The starting design is a 67-residue minibinder that lays two helices across a largely helical surface of its target, a zinc transporter from a Deltaproteobacteria bacterium. All structures and outcomes described here are computed rather than measured, and real binding may differ.

The target sequence, which may be a single domain of the protein, is: MSDNAGGSHRHHHNHHHEHSHSHGEMSVRDKLEKLLDHWQHHNEDHAKSFEDWEKRAREEGLEDVARALAKAAELTREINAELSEALEKIKSK

The starting binder sequence is: SPSWLRTVEEALDRMIRKLRRILAIADAANGDDDDDDDDDAGEIARMIRRFARRMIRELREFLRDLS

Structure prediction before any mutation:
């Protein structure tokens, strides 16, 4: 009896224009600058946490876990270096 | 689109690729067992995976809004 499982595209023209130009909001550039700064700080916190856990894992002899954490921290800091470069381009005139 | 915007989009794409590498690292650290692991290695793999998945989701949503 399960013959009506499909056909769930009920999108009418009810969706508002997605890019409503509300001038009370920040520009795309301002939003991007704040978001990059937030991600940079967030990622730095995570990289530090990965490094802390790496040290603990090595103290317990968990070499594979420690290596995974060290690599995760390394990649996270590489992401932050790219964020820092992008943020400077947005801030410079 | 402006050149600074394209530069940022490319940087965000590179970040997503690095986050996928972090996911692969988490999978390798946990072995081929998926998630019923209650030792420290499993817990750490879940922590790394949760971080990477959250960042990928946020970056994808932002990239969608840019276009």
């Amino acid at each position: 009896m399960s013959d009506n499982a499909g056909g769930s595209h009920r999108h009418h023209h009810n969706h508002h224009h997605e890019h409503s130009h509300s001038h009370g909001e920040m520009s795309v550039r301002d939003k991007l600058e704040k978001l990059l700064d937030h991600w940079q700080h967030h990622n730095e916190d995570h990289a530090k946490s990965f490094e802390d856990w790496e040290k603990r894992a090595r103290e317990e002899g968990l070499e594979d876990v420690a290596r995974a954490l060290a690599k995760a921290a390394e990649l996270t800091r590489e992401i932050n270096a790219e964020l820092s470069e992008a943020l400077e381009k947005i801030k410079s005139k | 689109s402006p050149s600074w915007l394209r530069t940022v989009e490319e940087a965000l794409d590179r970040m997503i690729r690095k986050l996928r590498r972090i996911l692969a690292i988490a999978d390798a650290a946990n072995g081929d067992d998926d998630d019923d692991d209650d030792d420290d290695a499993g817990e750490i793999a879940r922590m790394i995976r949760r971080f990477a998945r959250r960042m990928i989701r946020e970056l994808r949503e932002f990239l969608r809004d840019l276009s």

On the binder's first helix, Trp4, Val8, Met15, Leu19, Ile22 and Ile25 follow a hydrophobic strip running from target Ile90 to Ala68, while binder Arg14 and Lys18 form salt bridges with target Glu82. The second helix covers the target's aromatic Trp39, Phe50 and Trp53. Each step modifies the best design so far, called the reference, which is initially the starting design. Replacements always refer to the binder.

## Step 1: p.Arg21Trp/p.Met47Phe

Binder Arg21 rests on target Leu75, near the similarly charged Lys71, and binder Met47 lies against target Phe50 and Trp53. Compared with the reference, the computed effect of these two aromatic replacements is negative for binding. The variant cannot be placed reliably on the target. The larger, stiffer side chains may fit poorly, but neither can be singled out.

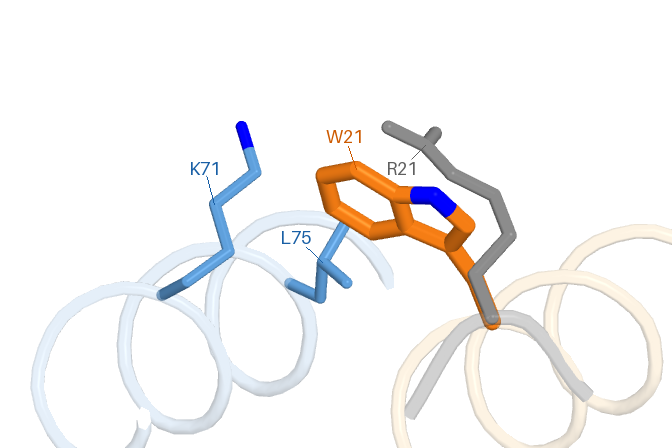
The p.Arg21Trp replacement is overlaid on the reference pose beside target Lys71 and Leu75, with the old side chain gray, the new one orange and target residues blue. These views use one predicted model apiece and draw its polar contacts as dashes; a bond that most other predictions lack is treated as absent in the text.

## Step 2: p.Met15Leu/p.Asp40Tyr/p.Phe62Ile

Binder Met15 touches target Ile79 and Leu83, binder Asp40 sits near target Glu60, and binder Phe62 meets target Leu32, Leu35 and Trp39. Against the target, this form is predicted to perform worse than the reference. No dependable arrangement emerges, possibly because branched side chains do not reproduce the fit of methionine or phenylalanine.

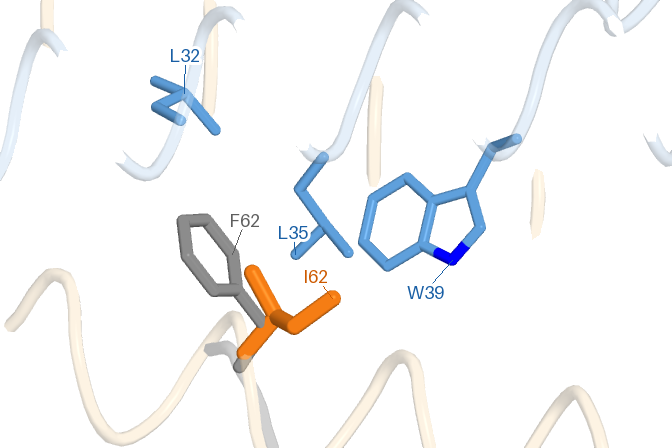
The p.Phe62Ile replacement is overlaid on the reference pose beside target Leu32, Leu35 and Trp39.

## Step 3: p.Trp4Asp/p.Ile22Leu/p.Glu58Met

Binder Trp4 contacts target Arg29 and Ile90, binder Ile22 contacts target Ala72 and Leu75, and binder Glu58 hydrogen-bonds to target Trp39. Should these replacements be adopted, the target is expected to be held more weakly. The new contacts are uncertain. Plausible costs are a charge beside hydrophobic target Ile90 and the loss of the hydrogen-bonding carboxylate.

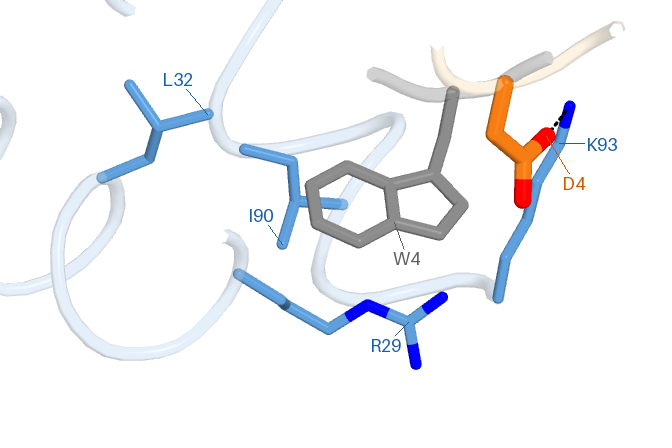
The p.Trp4Asp replacement is shown with target Arg29, Leu32, Ile90 and Lys93.

## Step 4: p.Leu12Trp/p.Arg14Asn

Binder Leu12 grazes target Leu36 and Trp39, while binder Arg14 pairs with target Glu82. When both replacements enter the reference, predicted binding is weakened. The binder's position becomes ill defined. Tryptophan may crowd the interface, and short, neutral asparagine cannot preserve the salt bridge.

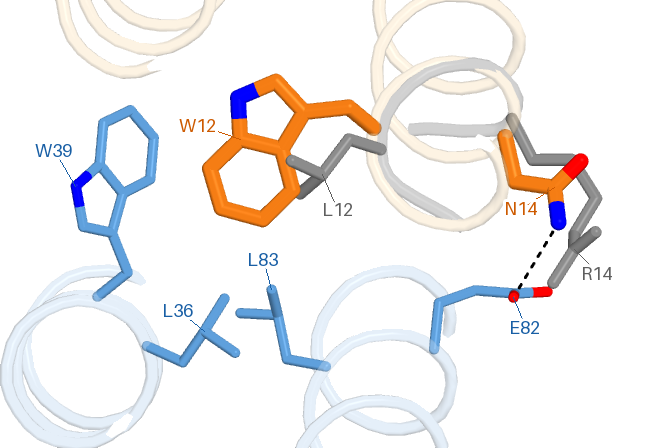
The p.Leu12Trp/p.Arg14Asn pair appears with target Leu36, Trp39, Glu82 and Leu83.

## Step 5: p.Met15Arg/p.Ile25Trp/p.Met47Leu

Binder Met15 covers target Ile79 and Leu83, binder Ile25 covers target Ala68 and Lys71, and binder Met47 covers target Phe50 and Trp53. Once these are replaced, the design becomes a weaker binder in the model. It has no trustworthy placement. Burying arginine against aliphatic residues is one likely penalty, although either accompanying change could contribute.

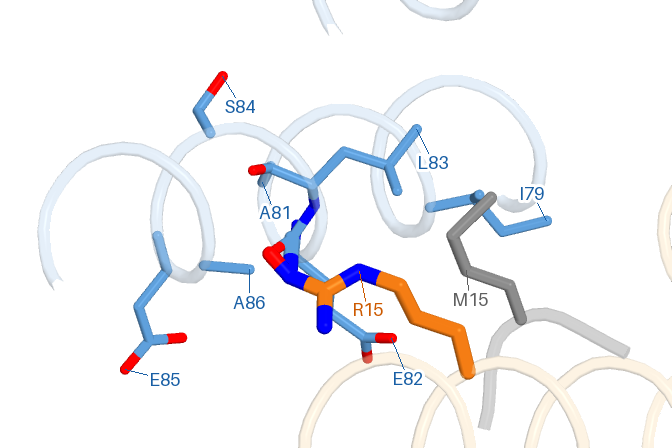
The p.Met15Arg replacement is shown with target residues including Ile79, Glu82, Leu83 and Ala86.

## Step 6: p.Leu12Ile/p.Lys18Ile/p.Met47Tyr

Binder Leu12 brushes target Leu36 and Trp39. Binder Lys18 lies along target Glu78 and Ile79 and pairs with Glu82, while binder Met47 meets target Phe50 and Trp53. The variant shows essentially unchanged predicted binding, so the reference is retained.

Binder Ile12 makes no persistent contact, and Ile18 gives up the salt bridge but touches target Leu75, Glu78 and Ile79. Binder Tyr47 keeps both aromatic neighbours and adds packing and a hydrogen bond with target His46. Elsewhere, binder Ile44 gains target Trp53, while binder Trp4 and Ile48 lose target Arg29 and Ala72, respectively. These gains and losses may cancel.

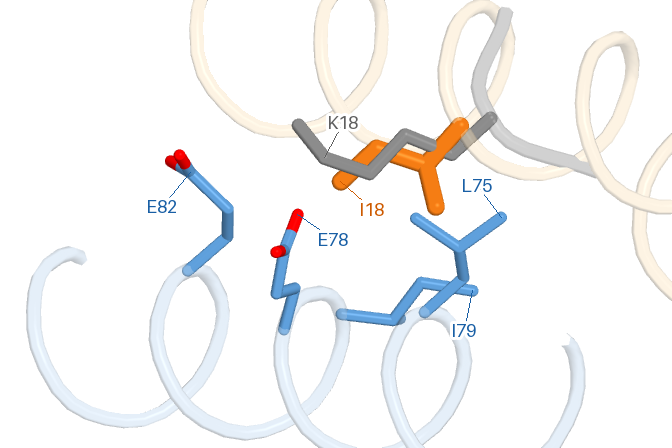
The p.Lys18Ile replacement appears with target Leu75, Glu78, Ile79 and Glu82.

## Step 7: p.Trp4Tyr/p.Lys18Arg

Binder Trp4 leans on target Arg29 and Ile90, and binder Lys18 bridges to target Glu82. Relative to the reference, this conservative pair is computed to be negative for binding. No reliable complex is obtained, so contacts offer no explanation.

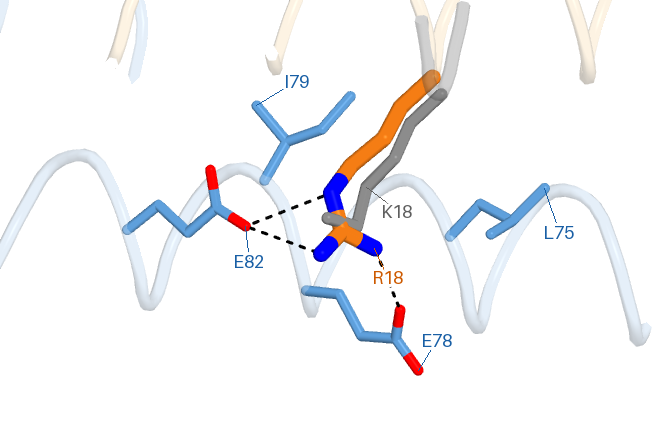
The p.Lys18Arg replacement is shown with target Leu75, Glu78, Ile79 and Glu82.

## Step 8: p.Ser1Ile/p.Lys18Arg/p.Leu59Gly

Binder Ser1 has no stable partner, Lys18 engages target Glu78, Ile79 and Glu82, and binder Leu59 touches target Trp39. This form is predicted to perform worse against the target than the reference. Its placement is unresolved. Arginine at binder position 18 is shared with the previous step, which makes it a suspect without isolating it.

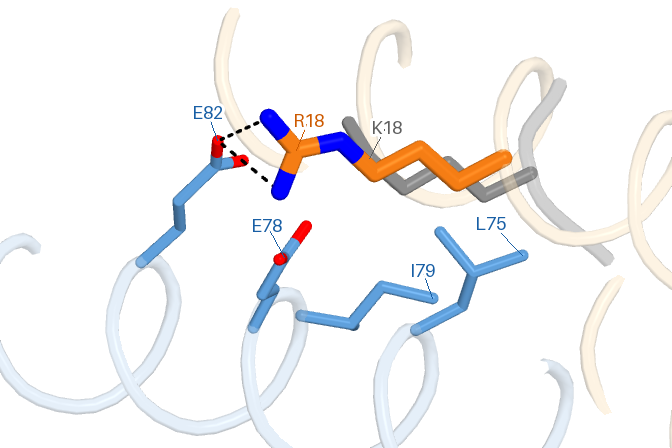
Target Leu75, Glu78, Ile79 and Glu82 are drawn around p.Lys18Arg.

## Step 9: p.Val8Leu/p.Met15Phe/p.Lys18Arg

Binder Val8 sits against target Leu32 and Ile90, binder Met15 against target Ile79 and Leu83, and binder Lys18 beside target Glu82. Should all three be enlarged, a weaker hold on the target is expected. The model again settles on no clear arrangement. The broad guanidinium group may suit position 18 poorly, or the added hydrophobic bulk may prevent close packing.

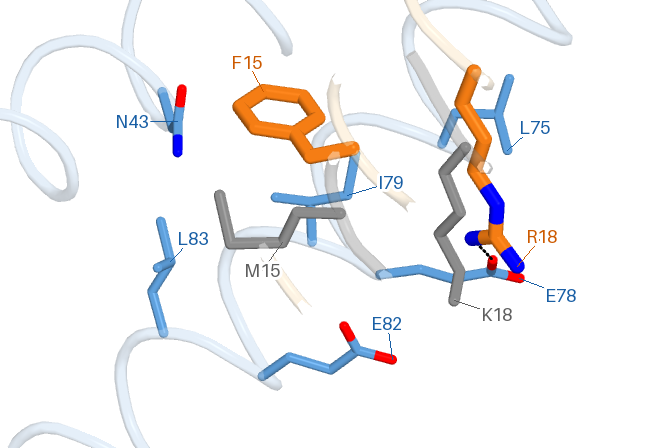
The p.Met15Phe/p.Lys18Arg pair appears with target Asn43, Leu75, Glu78, Ile79, Glu82 and Leu83.

## Step 10: p.Phe62Asp/p.Asp65His

Binder Phe62 occupies the patch formed by target Leu32, Leu35 and Trp39, whereas binder Asp65 has no lasting contact. When the pair is introduced, modelled binding is weakened. New contacts cannot be assigned, but exchanging a ring for a carboxylate on this nonpolar patch probably sacrifices packing and makes shedding water costly.

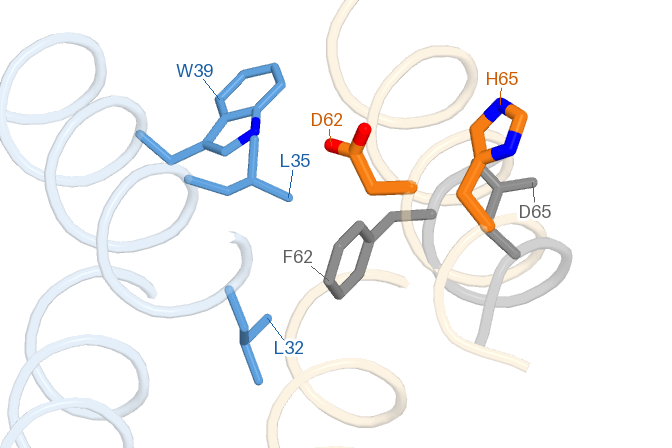
The p.Phe62Asp/p.Asp65His pair is shown with target Leu32, Leu35 and Trp39.

## Step 11: p.Arg21Lys/p.Ile48Ser

Binder Arg21 touches target Leu75 near Lys71, and binder Ile48 nestles among target Phe50, Leu69 and Ala72. Once both are replaced, the design is predicted to become a weaker binder. Its orientation is uncertain. Lysine preserves the positive charge, whereas small, polar serine may leave a hydrophobic hollow unfilled.

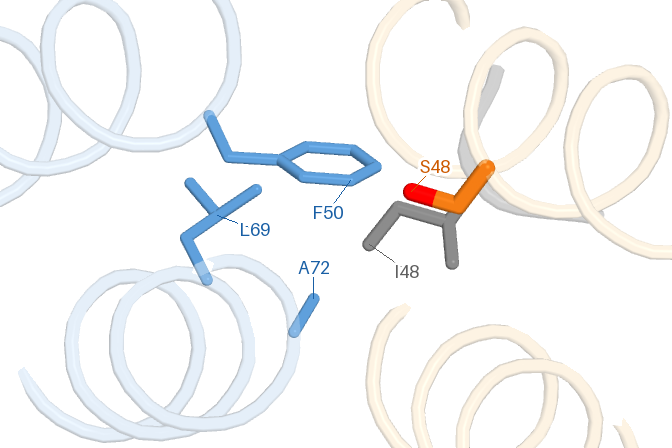
The p.Ile48Ser replacement appears with target Phe50, Leu69 and Ala72.

## Step 12: p.Thr7Glu/p.Phe51Thr

Binder Thr7 contacts target Lys89, and binder Phe51 lies against target His46 and Phe50. The variant shows poorer predicted binding and no well-defined docking. Glutamate could in principle pair with the target lysine, but losing the aromatic ring may outweigh any such benefit.

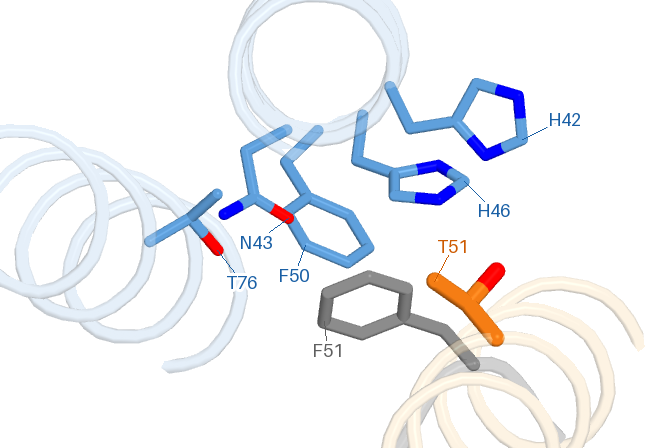
The p.Phe51Thr replacement is shown with target His42, Asn43, His46, Phe50 and Thr76.

## Step 13: p.Trp4Tyr/p.Glu10Arg/p.Ala29Leu

Binder Trp4 contacts target Arg29 and Ile90, binder Glu10 has no regular partner, and binder Ala29 only just reaches target Ala68. Compared with the reference, the computed outcome is positive for binding, and all three replacements are carried forward.

Binder Tyr4 rests on target Leu32 and Ile90, binder Arg10 remains unengaged, and binder Leu29 covers target Val65 and Ala68. Binder Asp40 also gains target Leu62, and binder Phe51 gains target Thr76. Leucine plausibly lengthens the hydrophobic face of the first helix, though its effect is not isolated. Tyrosine is tolerated here, adding to the suspicion that arginine was the liability in step 7.

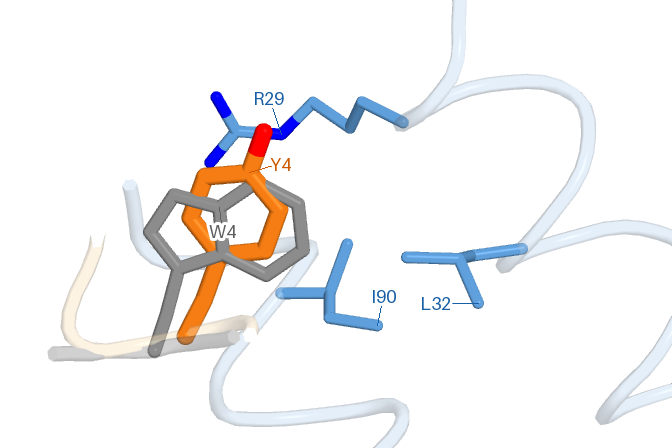
The p.Trp4Tyr replacement appears with target Arg29, Leu32 and Ile90.

## Step 14: p.Thr7Ala/p.Ile25Ala

In the new reference, binder Thr7 skims target Lys89, and binder Ile25 covers target Ala68 and Lys71. Against the target, the double alanine form is predicted to perform worse, and it is not kept.

Binder Ala7 contacts target Lys89, while binder Ala25 retains only target Lys71. Binder Leu29 gains target Asp64, but binder Phe51 loses target Thr76. A methyl group at position 25 may be too short to fill the space above target Ala68.

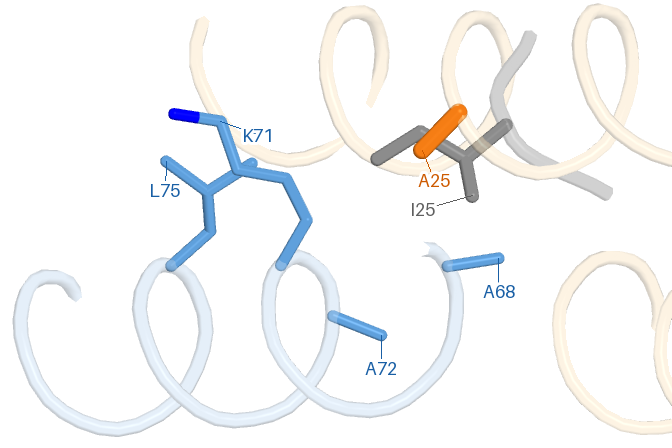
The p.Ile25Ala replacement is shown with target Ala68, Lys71, Ala72 and Leu75.

## Step 15: p.Asp40Met/p.Met55Leu

Binder Asp40 touches target Leu62 and lies near the likewise negative Glu60, while binder Met55 rests on target Trp39. Should the pair be adopted, the target is expected to be held far more tightly. This variant becomes the reference.

Binder Met40 reaches target Ala57, Leu62 and Val65, and binder Leu55 keeps the contact with target Trp39. A salt bridge between binder Lys18 and target Glu78 is lost. Trading charge repulsion for hydrophobic packing is a likely source of the gain, although the two replacements are not tested separately.

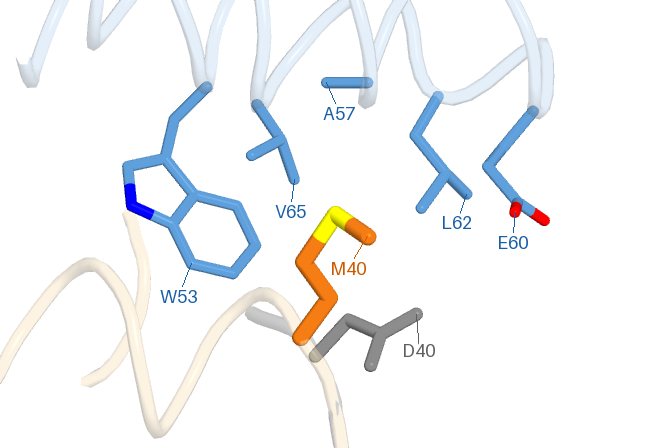
The p.Asp40Met replacement appears with target Trp53, Ala57, Glu60, Leu62 and Val65.

## Step 16: p.Leu59Gly/p.Phe62Leu

Binder Leu59 and Phe62 both touch target Trp39, and the phenylalanine also meets target Leu32 and Leu35. When these replacements enter the reference, predicted binding is improved, and both are kept.

Binder Gly59 scarcely reaches target Trp39, while binder Leu62 preserves the phenylalanine's partners. Binder Leu12 and Met15 now pack against target Trp39, and binder Thr7 against target Ala86, although binder Met40 and Ile44 lose target Val65. The smaller side chains may let the first helix settle closer to the tryptophan. Glycine also appears in step 8, so its effect cannot be judged apart from its companions.

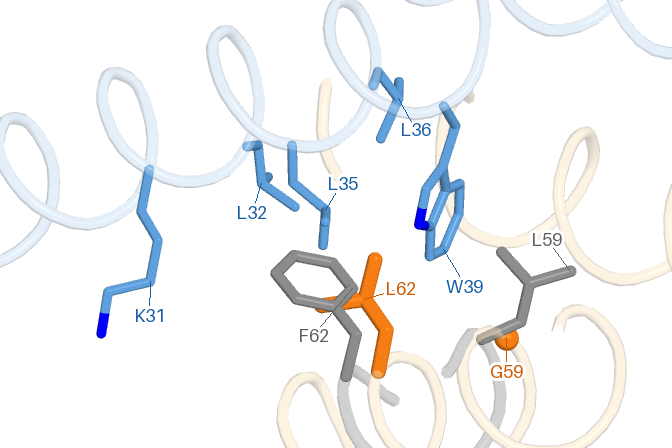
The p.Leu59Gly/p.Phe62Leu pair is shown with target Lys31, Leu32, Leu35, Leu36 and Trp39.

## The resulting design

The best design overall is that of step 16, which carries p.Trp4Tyr/p.Glu10Arg/p.Ala29Leu/p.Asp40Met/p.Met55Leu/p.Leu59Gly/p.Phe62Leu. Its interface is modelled with confidence, and its predicted binding is far better than that of the starting design.

Its sequence is: SPSYLRTVERALDRMIRKLRRILAIADALNGDDDDDDDDMAGEIARMIRRFARRLIREGRELLRDLS

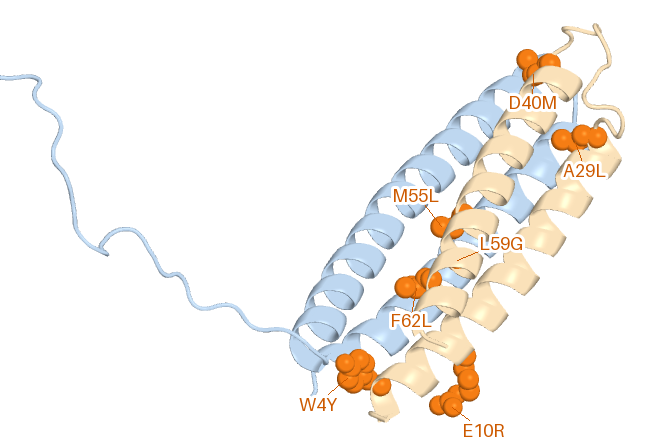
The final complex is shown with the target pale blue, the binder pale orange and the side chains that differ from the start as orange spheres.

The predictions favor a long hydrophobic face with polar contacts at its edges. On the first binder helix, this means an aromatic residue at position 4, aliphatic side chains or methionine at 8, 12, 15, 19, 22, 25 and 29, and Arg14 and Lys18 opposite target Glu82. On the second, it means methionine at 40 and hydrophobic residues at 44, 47, 48 and 51 around target Phe50 and Trp53. Target Trp39 is best accommodated by binder leucines at 55 and 62, a hydrogen-bond acceptor at 58 and, in that setting, glycine at 59.

The predictions disfavor charges at binder positions 4, 15 and 62, an acid facing target Glu60, small side chains at binder positions 25, 48 and 51, and probably arginine at 18. Variants with new large rings at 12, 15, 21 or 25 also fare poorly. Because every step combines replacements, each of these preferences remains an inference.